# Side-chain swaps in a minibinder against a bacterial nucleotidyltransferase domain-containing protein

The target was a bacterial nucleotidyltransferase domain-containing protein.

Target sequence: MTQNIDQHLGAILERHGAIRLALLFGSLAKGTFNRESDLDIAVGAARPLDVQEKIVLIEELAEAIGRPVDLVDLSTVGEPLLGQILSGGRRILGDDASYADLVLKHLYNQADFVPYQKRILQLRRSAWIGQ

Starting binder sequence: SLEEEAEITREALEGTIAMYRTFEEDVKRRAGSATPSGPRDAGALFAILRMVIERYGRRLQALLEAIA

Co-folded model of the target and the binder:
């Protein structure tokens, strides 16, 4: 189920060239997906997806999975849903840098994280710039 | 209250550990593919997550000691 479906959904998402990052979450990521489950998927592009882009993507994904699709736009997602997606989700598209940026967004949303911000930026700069 | 702060901290710690485990499994999956992920990118994210886990762990310990 998981490997074939991940590749199939990934191929659909790749045809939408603006999408840079995608994660499955909810029952499919937990391994509890069944015939009554909706597909929970989060996608991210450089800008928020408009309504038509979302409709087309939802229709293609729903056709592929045979179930309704709950699409989350990572560019506008807030807490606590972002944290839930990251802690329980599975990446099916996107490079490590895009994923790391999403993790950093979540960490910065946490109110008590300001004292660590400088150190995190130093670690990120070393990794990303030193390519 | 201290108890509320401890619960929030515990939830943040558990969530961050879950993200660490999720990324760890993702790296294992990608290591079996032909597409390389740069070791520096993965290593940096592991280091960031480890640092956050350690700081939340110390904060939680301090809060629990203050409650007792």
């Amino acid at each position: 189920m998981t490997q074939n479906i991940d590749q199939h959904l990934g191929a659909i998402l790749e045809r939408h060239g603006a999408i840079r990052l995608a994660l499955l979450f909810g029952s499919l990521a937990k391994g509890t997906f069944n015939r009554e489950s909706d597909l929970d998927i989060a996608v991210g592009a450089a800008r928020p997806l408009d309504v038509q882009e979302k409709i087309v993507l939802i229709e293609e994904l729903a056709e592929a999975i045979g179930r309704p699709v709950d699409l989350v736009d990572l560019s506008t997602v807030g807490e606590p849903l972002l944290g839930q997606i990251l802690s329980g989700g599975r990446r099916i598209l996107g490079d490590d840098a895009s994923y790391a940026d999403l993790v950093l967004k979540h960490l910065y949303n946490q109110a008590d994280f300001v004292p660590y911000q400088k150190r995190i930026l130093q670690l990120r700069r070393s990794a990303w710039i030193g390519q | 209250s201290l108890e509320e702060e401890a619960e929030i901290t515990r939830e943040a710690l558990e969530g961050t550990i879950a993200m660490y485990r999720t990324f760890e499994e993702d790296v294992k999956r990608r290591a079996g593919s032909a597409t390389p992920s740069g070791p520096r990118d993965a290593g940096a994210l592991f280091a960031i997550l480890r640092m956050v886990i350690e700081r939340y762990g110390r904060r939680l310990q301090a809060l629990l000691e203050a409650i007792a």

Every structure and binding outcome here came from computation, and none was measured in an experiment.

## M51R

Swapping the binder's M51 for arginine was predicted to be neutral, so the starting sequence remained the template, meaning the best design so far. On helix 2, the methionine had rested against the target's R119 and I120, whereas arginine found no lasting partner. Elsewhere, the binder's R30 gained a salt bridge to the target's D96. Either the lost packing mattered little or the new bridge offset it.

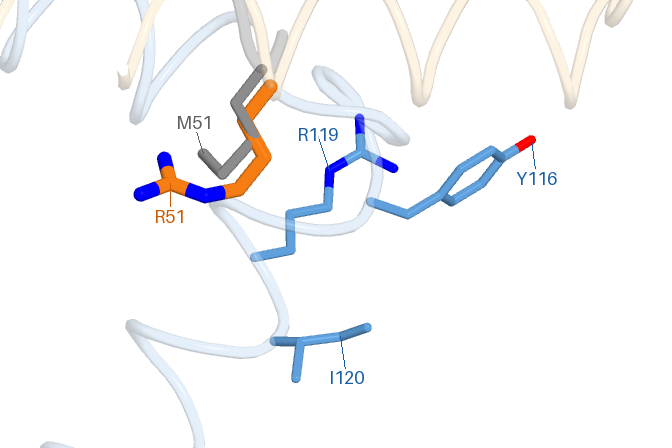
M51R, with the old side chain in gray, the new one in orange, and the target's Y116, R119 and I120 in blue. Each close-up shows one of several predicted models, with close polar atoms joined by dashes; only those that persist from model to model count as bonds in the text.

## T22Y

The T22Y design was predicted to bind more weakly and was set aside. Threonine at this helix 1 position had formed a hydrogen bond to the backbone of the target's S87. With tyrosine, the binder could not be placed reliably, leaving no new contacts to interpret. The ring may have been too bulky for a spot so near the target's main chain.

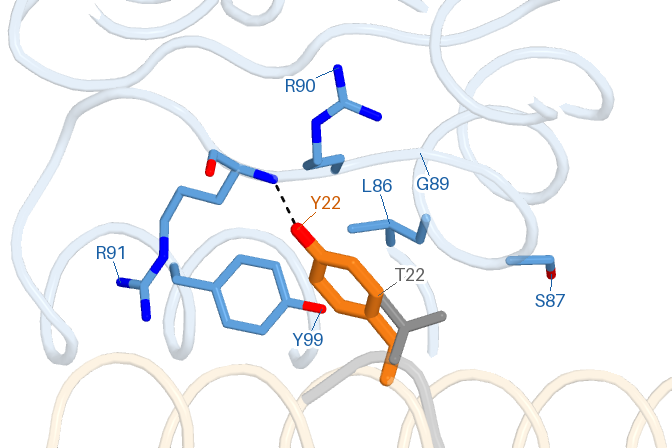
T22Y with the target's L86, S87, G89, R90, R91 and Y99.

## I48K

I48K was predicted to diminish binding, and the template kept its isoleucine. That helix 2 side chain had nestled among the target's L104, I120 and L123. The lysine design gave no dependable binding geometry, but a plausible explanation was the cost of bringing a charge into a hydrophobic patch.

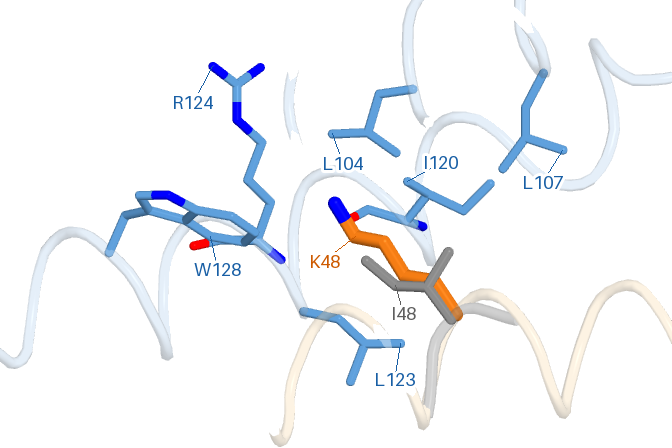
I48K laid onto the template's pose, with the target's L104, L107, I120, L123, R124 and W128.

## T22N

With T22N, the binder was predicted to bind much more tightly, and this design became the template. In place of threonine's hydrogen bond to the target's S87 backbone, asparagine bonded to the backbone of L86 and G89 while lying against S87 and G88. The binder's A18 and M19 lost their contact with S87.

An asparagine amide can both donate and accept hydrogen bonds. That probably suited this stretch of the target, where a helix gave way to a loop and backbone groups could take an outside partner.

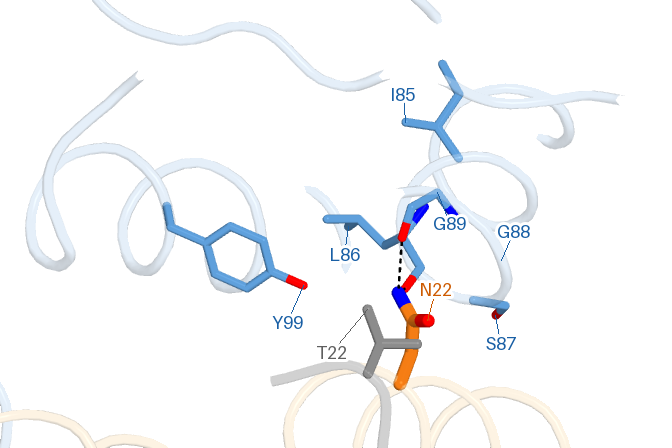
T22N beside the target's I85, L86, S87, G88, G89 and Y99.

## D26E

D26E was predicted to be strongly deleterious and was dropped. Both acids, on helix 1, touched the target's R91 and formed a salt bridge with it, so the differences lay in their neighbors. The binder's N22 traded its packing against the target's S87 and G88 for a hydrogen bond to the S87 backbone, and the binder's R29 left the target's R90. Meanwhile, the binder's A18 and F23 picked up the target's S87 and D96, respectively. Accommodating glutamate's extra methylene may have unsettled the surrounding fit.

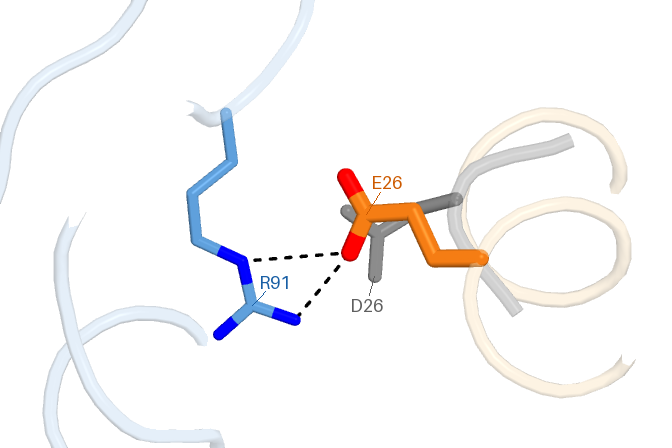
D26E and the target's R91.

## N22H

Replacing N22 with histidine was predicted to diminish binding sharply, so asparagine stayed. The template had hydrogen bonds from this position to the backbone of the target's L86 and G89, while the histidine design yielded no trustworthy placement. Histidine can also donate and accept, but its larger ring presumably could not match the amide's geometry, in line with the tyrosine result.

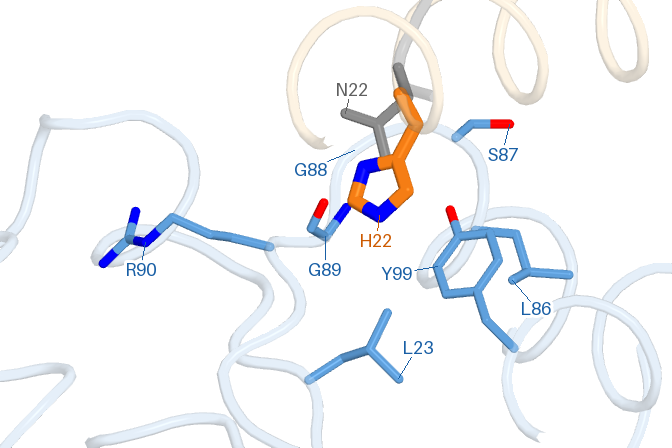
N22H laid onto the template's pose, with target residues including L86, S87, G88 and G89.

## L49V

The L49V design was predicted to bind far more weakly and was not kept. On helix 2, leucine had only grazed the target's V103, and valine grazed V103 and L107. However, the binder shifted: its L45, I48 and M51 lost contact with the target's Y99, L123 and R119, respectively, although its D26 gained contact with Y99. Leucine may have helped seat the helix despite touching so little itself.

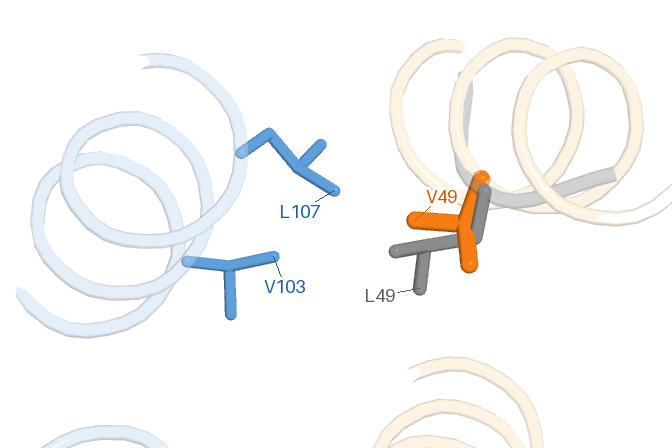
L49V, with the old binder laid onto the new pose, near the target's V103 and L107.

## R29A

R29A was predicted to be highly deleterious, leaving the template unchanged. Arginine had reached from helix 1 to lie against R90 on a target strand, and alanine kept no stable contact. A new contact between the binder's Y56 and the target's D112 did not make up the difference. Since both arginines were positive, the useful feature was probably side-chain packing.

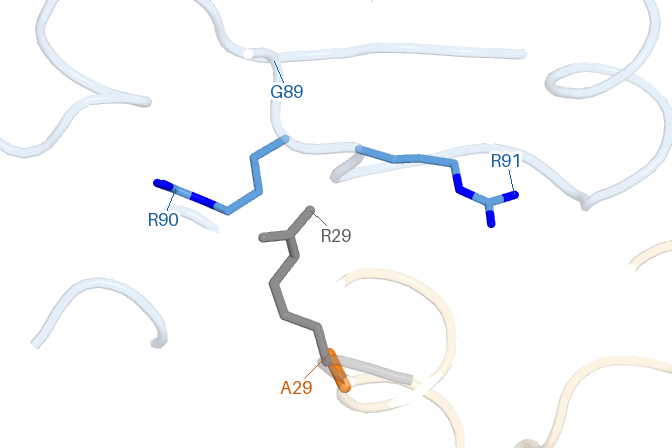
R29A with the target's G89, R90 and R91.

## M19I

M19I was predicted to boost binding, and it joined T22N in the template. Methionine on helix 1 had contacted the target's L86 and H106; isoleucine kept both and added S87. Its branched, less flexible side chain may have fitted this surface more snugly while giving up less freedom on binding.

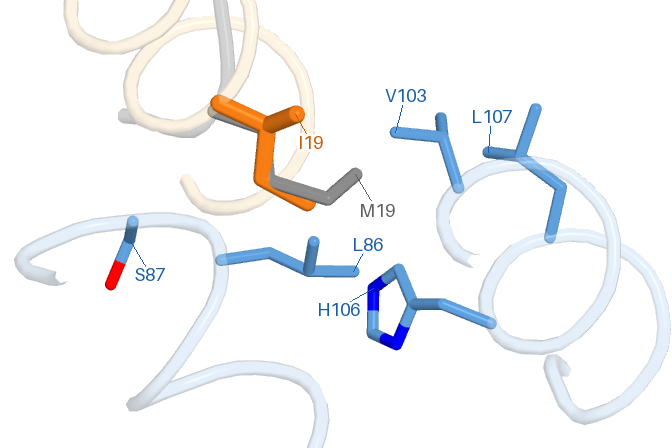
M19I among the target's L86, S87, V103, H106 and L107.

## R29Y

Tyrosine in place of R29 was predicted to leave binding about the same, and arginine was retained. The ring preserved the contact with the target's R90, also touched Q3, and formed a hydrogen bond to D6. Taken with R29A, this suggested that the position needed enough bulk to reach R90, with no particular need for a charge.

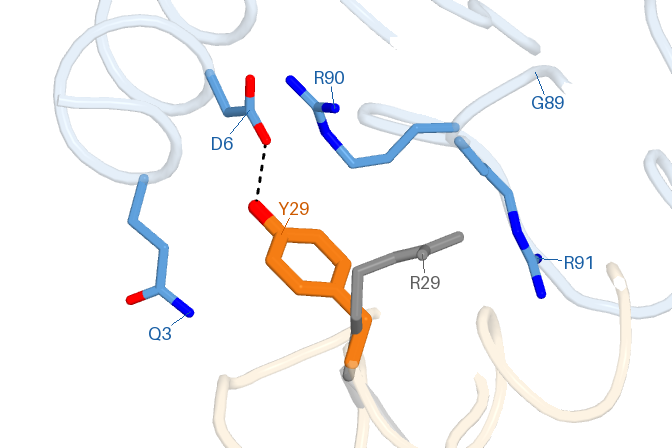
R29Y with the target's Q3, D6, G89, R90 and R91.

## A42R

The A42R swap was predicted to be neutral and was not carried forward. Alanine on helix 2 had only brushed the target's D96, while arginine lay against it and formed a salt bridge. The binder's D26 and M51 also gained contacts with the target's R91 and L123, and its R55 gained a hydrogen bond to Y116. These additions did not explain the flat result, though surface salt bridges often barely repay the cost of displacing water.

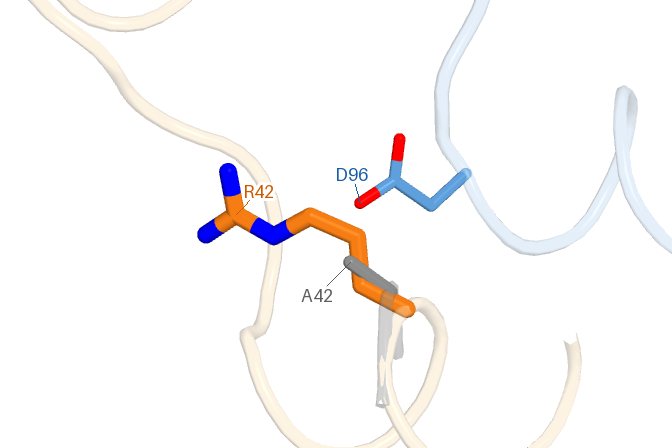
A42R and the target's D96.

## A42K

A42K was predicted to make no real difference, so alanine remained. Like alanine, lysine made only glancing contact with the target's D96. The binder's D26 gained packing against the target's R91, while the binder's R30 lost its salt bridge to D96. Neither positive side chain at position 42 offered a computed advantage.

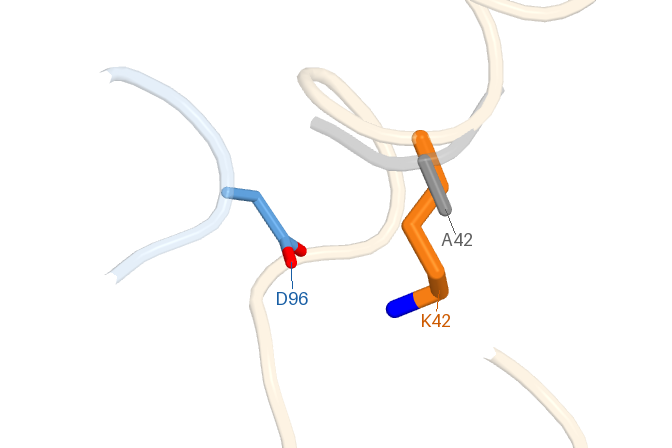
A42K and the target's D96.

## R40P

The R40P design was predicted to bind about as tightly as the template, which stayed in place. Arginine had held no persistent target contact, and proline just skimmed the target's D96. The binder's D41 also ceased to sit near the like charge of D96. Proline was probably tolerated because this position lay near the start of helix 2, where it tends to be least disruptive.

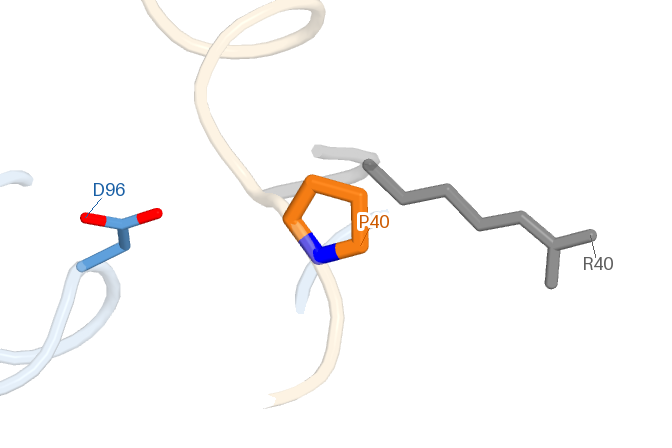
R40P with the target's D96.

## I8V

Shortening I8 to valine was predicted to be neutral, and the swap was left out. Neither side chain at this helix 1 position engaged the target consistently. The binder's placement shifted, but here the movement carried no evident cost.

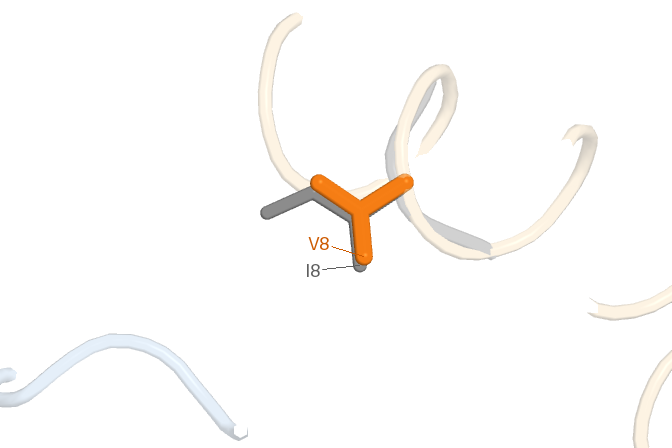
I8V, with the old binder laid onto the new pose and no target residue near enough to draw.

## D41V

D41V was predicted to be beneficial and entered the template. Aspartate on helix 2 had formed a hydrogen bond to the target's Q131, but it had also pressed a negative charge against the target's D96. Valine gave up that bond, kept the D96 contact and reached the target's W128. The binder's D26 and R40 gained contacts with the target's R91 and A127, respectively.

Charge relief and new hydrophobic packing could both have helped. Because R40P had also eased that repulsion without a predicted gain, relief alone may not have been enough.

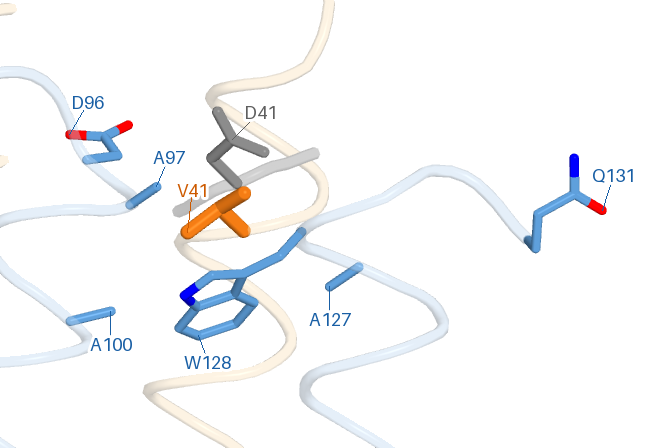
D41V with the target's D96, A97, A100, A127, W128 and Q131.

## I48T

I48T was predicted to leave binding essentially unchanged, and isoleucine was kept. Of the target's L104, I120 and L123, threonine still touched only I120. Since that loss was tolerated, lysine's penalty at this position more likely arose from its charge or length than from missing isoleucine's contacts.

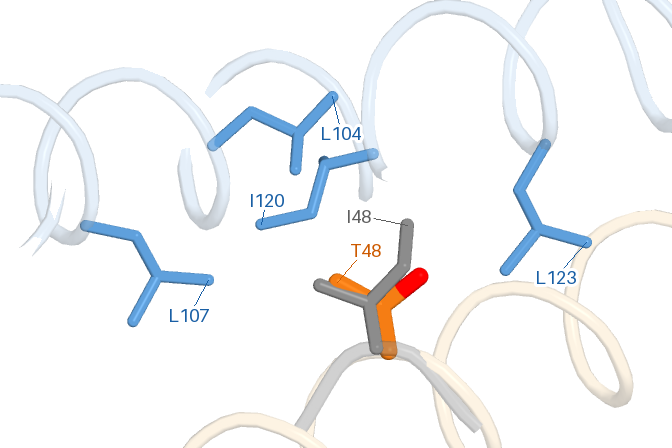
I48T with the target's L104, L107, I120 and L123.

## M19I, T22N and D41V together

The best design overall carried M19I, T22N and D41V. It was predicted to bind much more tightly than the starting binder, and its interface was modelled with confidence.

Final binder sequence: SLEEEAEITREALEGTIAIYRNFEEDVKRRAGSATPSGPRVAGALFAILRMVIERYGRRLQALLEAIA

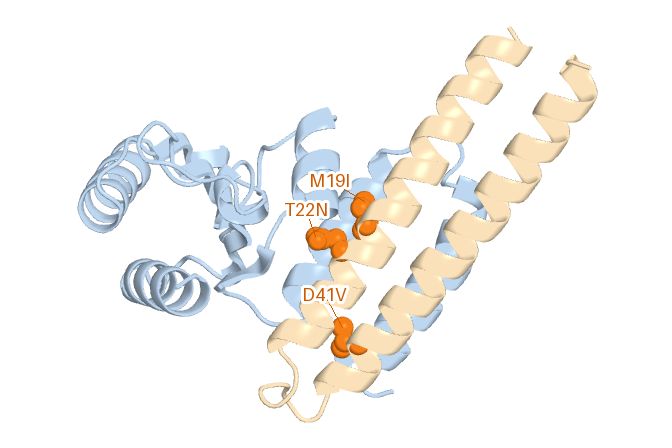
The whole final complex, with the target in pale blue, the binder in pale orange, and side chains that differ from the start as orange spheres.

## What the predictions favored for this target

On binder helix 1, the predictions favored asparagine at 22, bonded to the backbone of the target's L86 and G89, and a branched hydrophobic isoleucine at 19, against L86 and H106. They preferred the shorter acid, aspartate, at 26 opposite the target's R91, and a large side chain at 29, either arginine or tyrosine, against R90.

On binder helix 2, they favored nonpolar valine at 41 beside the target's D96 and W128, an uncharged residue at 48, and leucine at 49. The binder's F23, L45 and V52 added hydrophobic packing, its R55 lay against the target's Y116, and its R59 formed a salt bridge with the target's D112, although no swap tested those positions.

For predicted affinity, the binder choices to avoid were rings at 22, glutamate at 26, alanine at 29, aspartate at 41, lysine at 48 and valine at 49. Adding positive charge at 42 or 51 brought no computed benefit.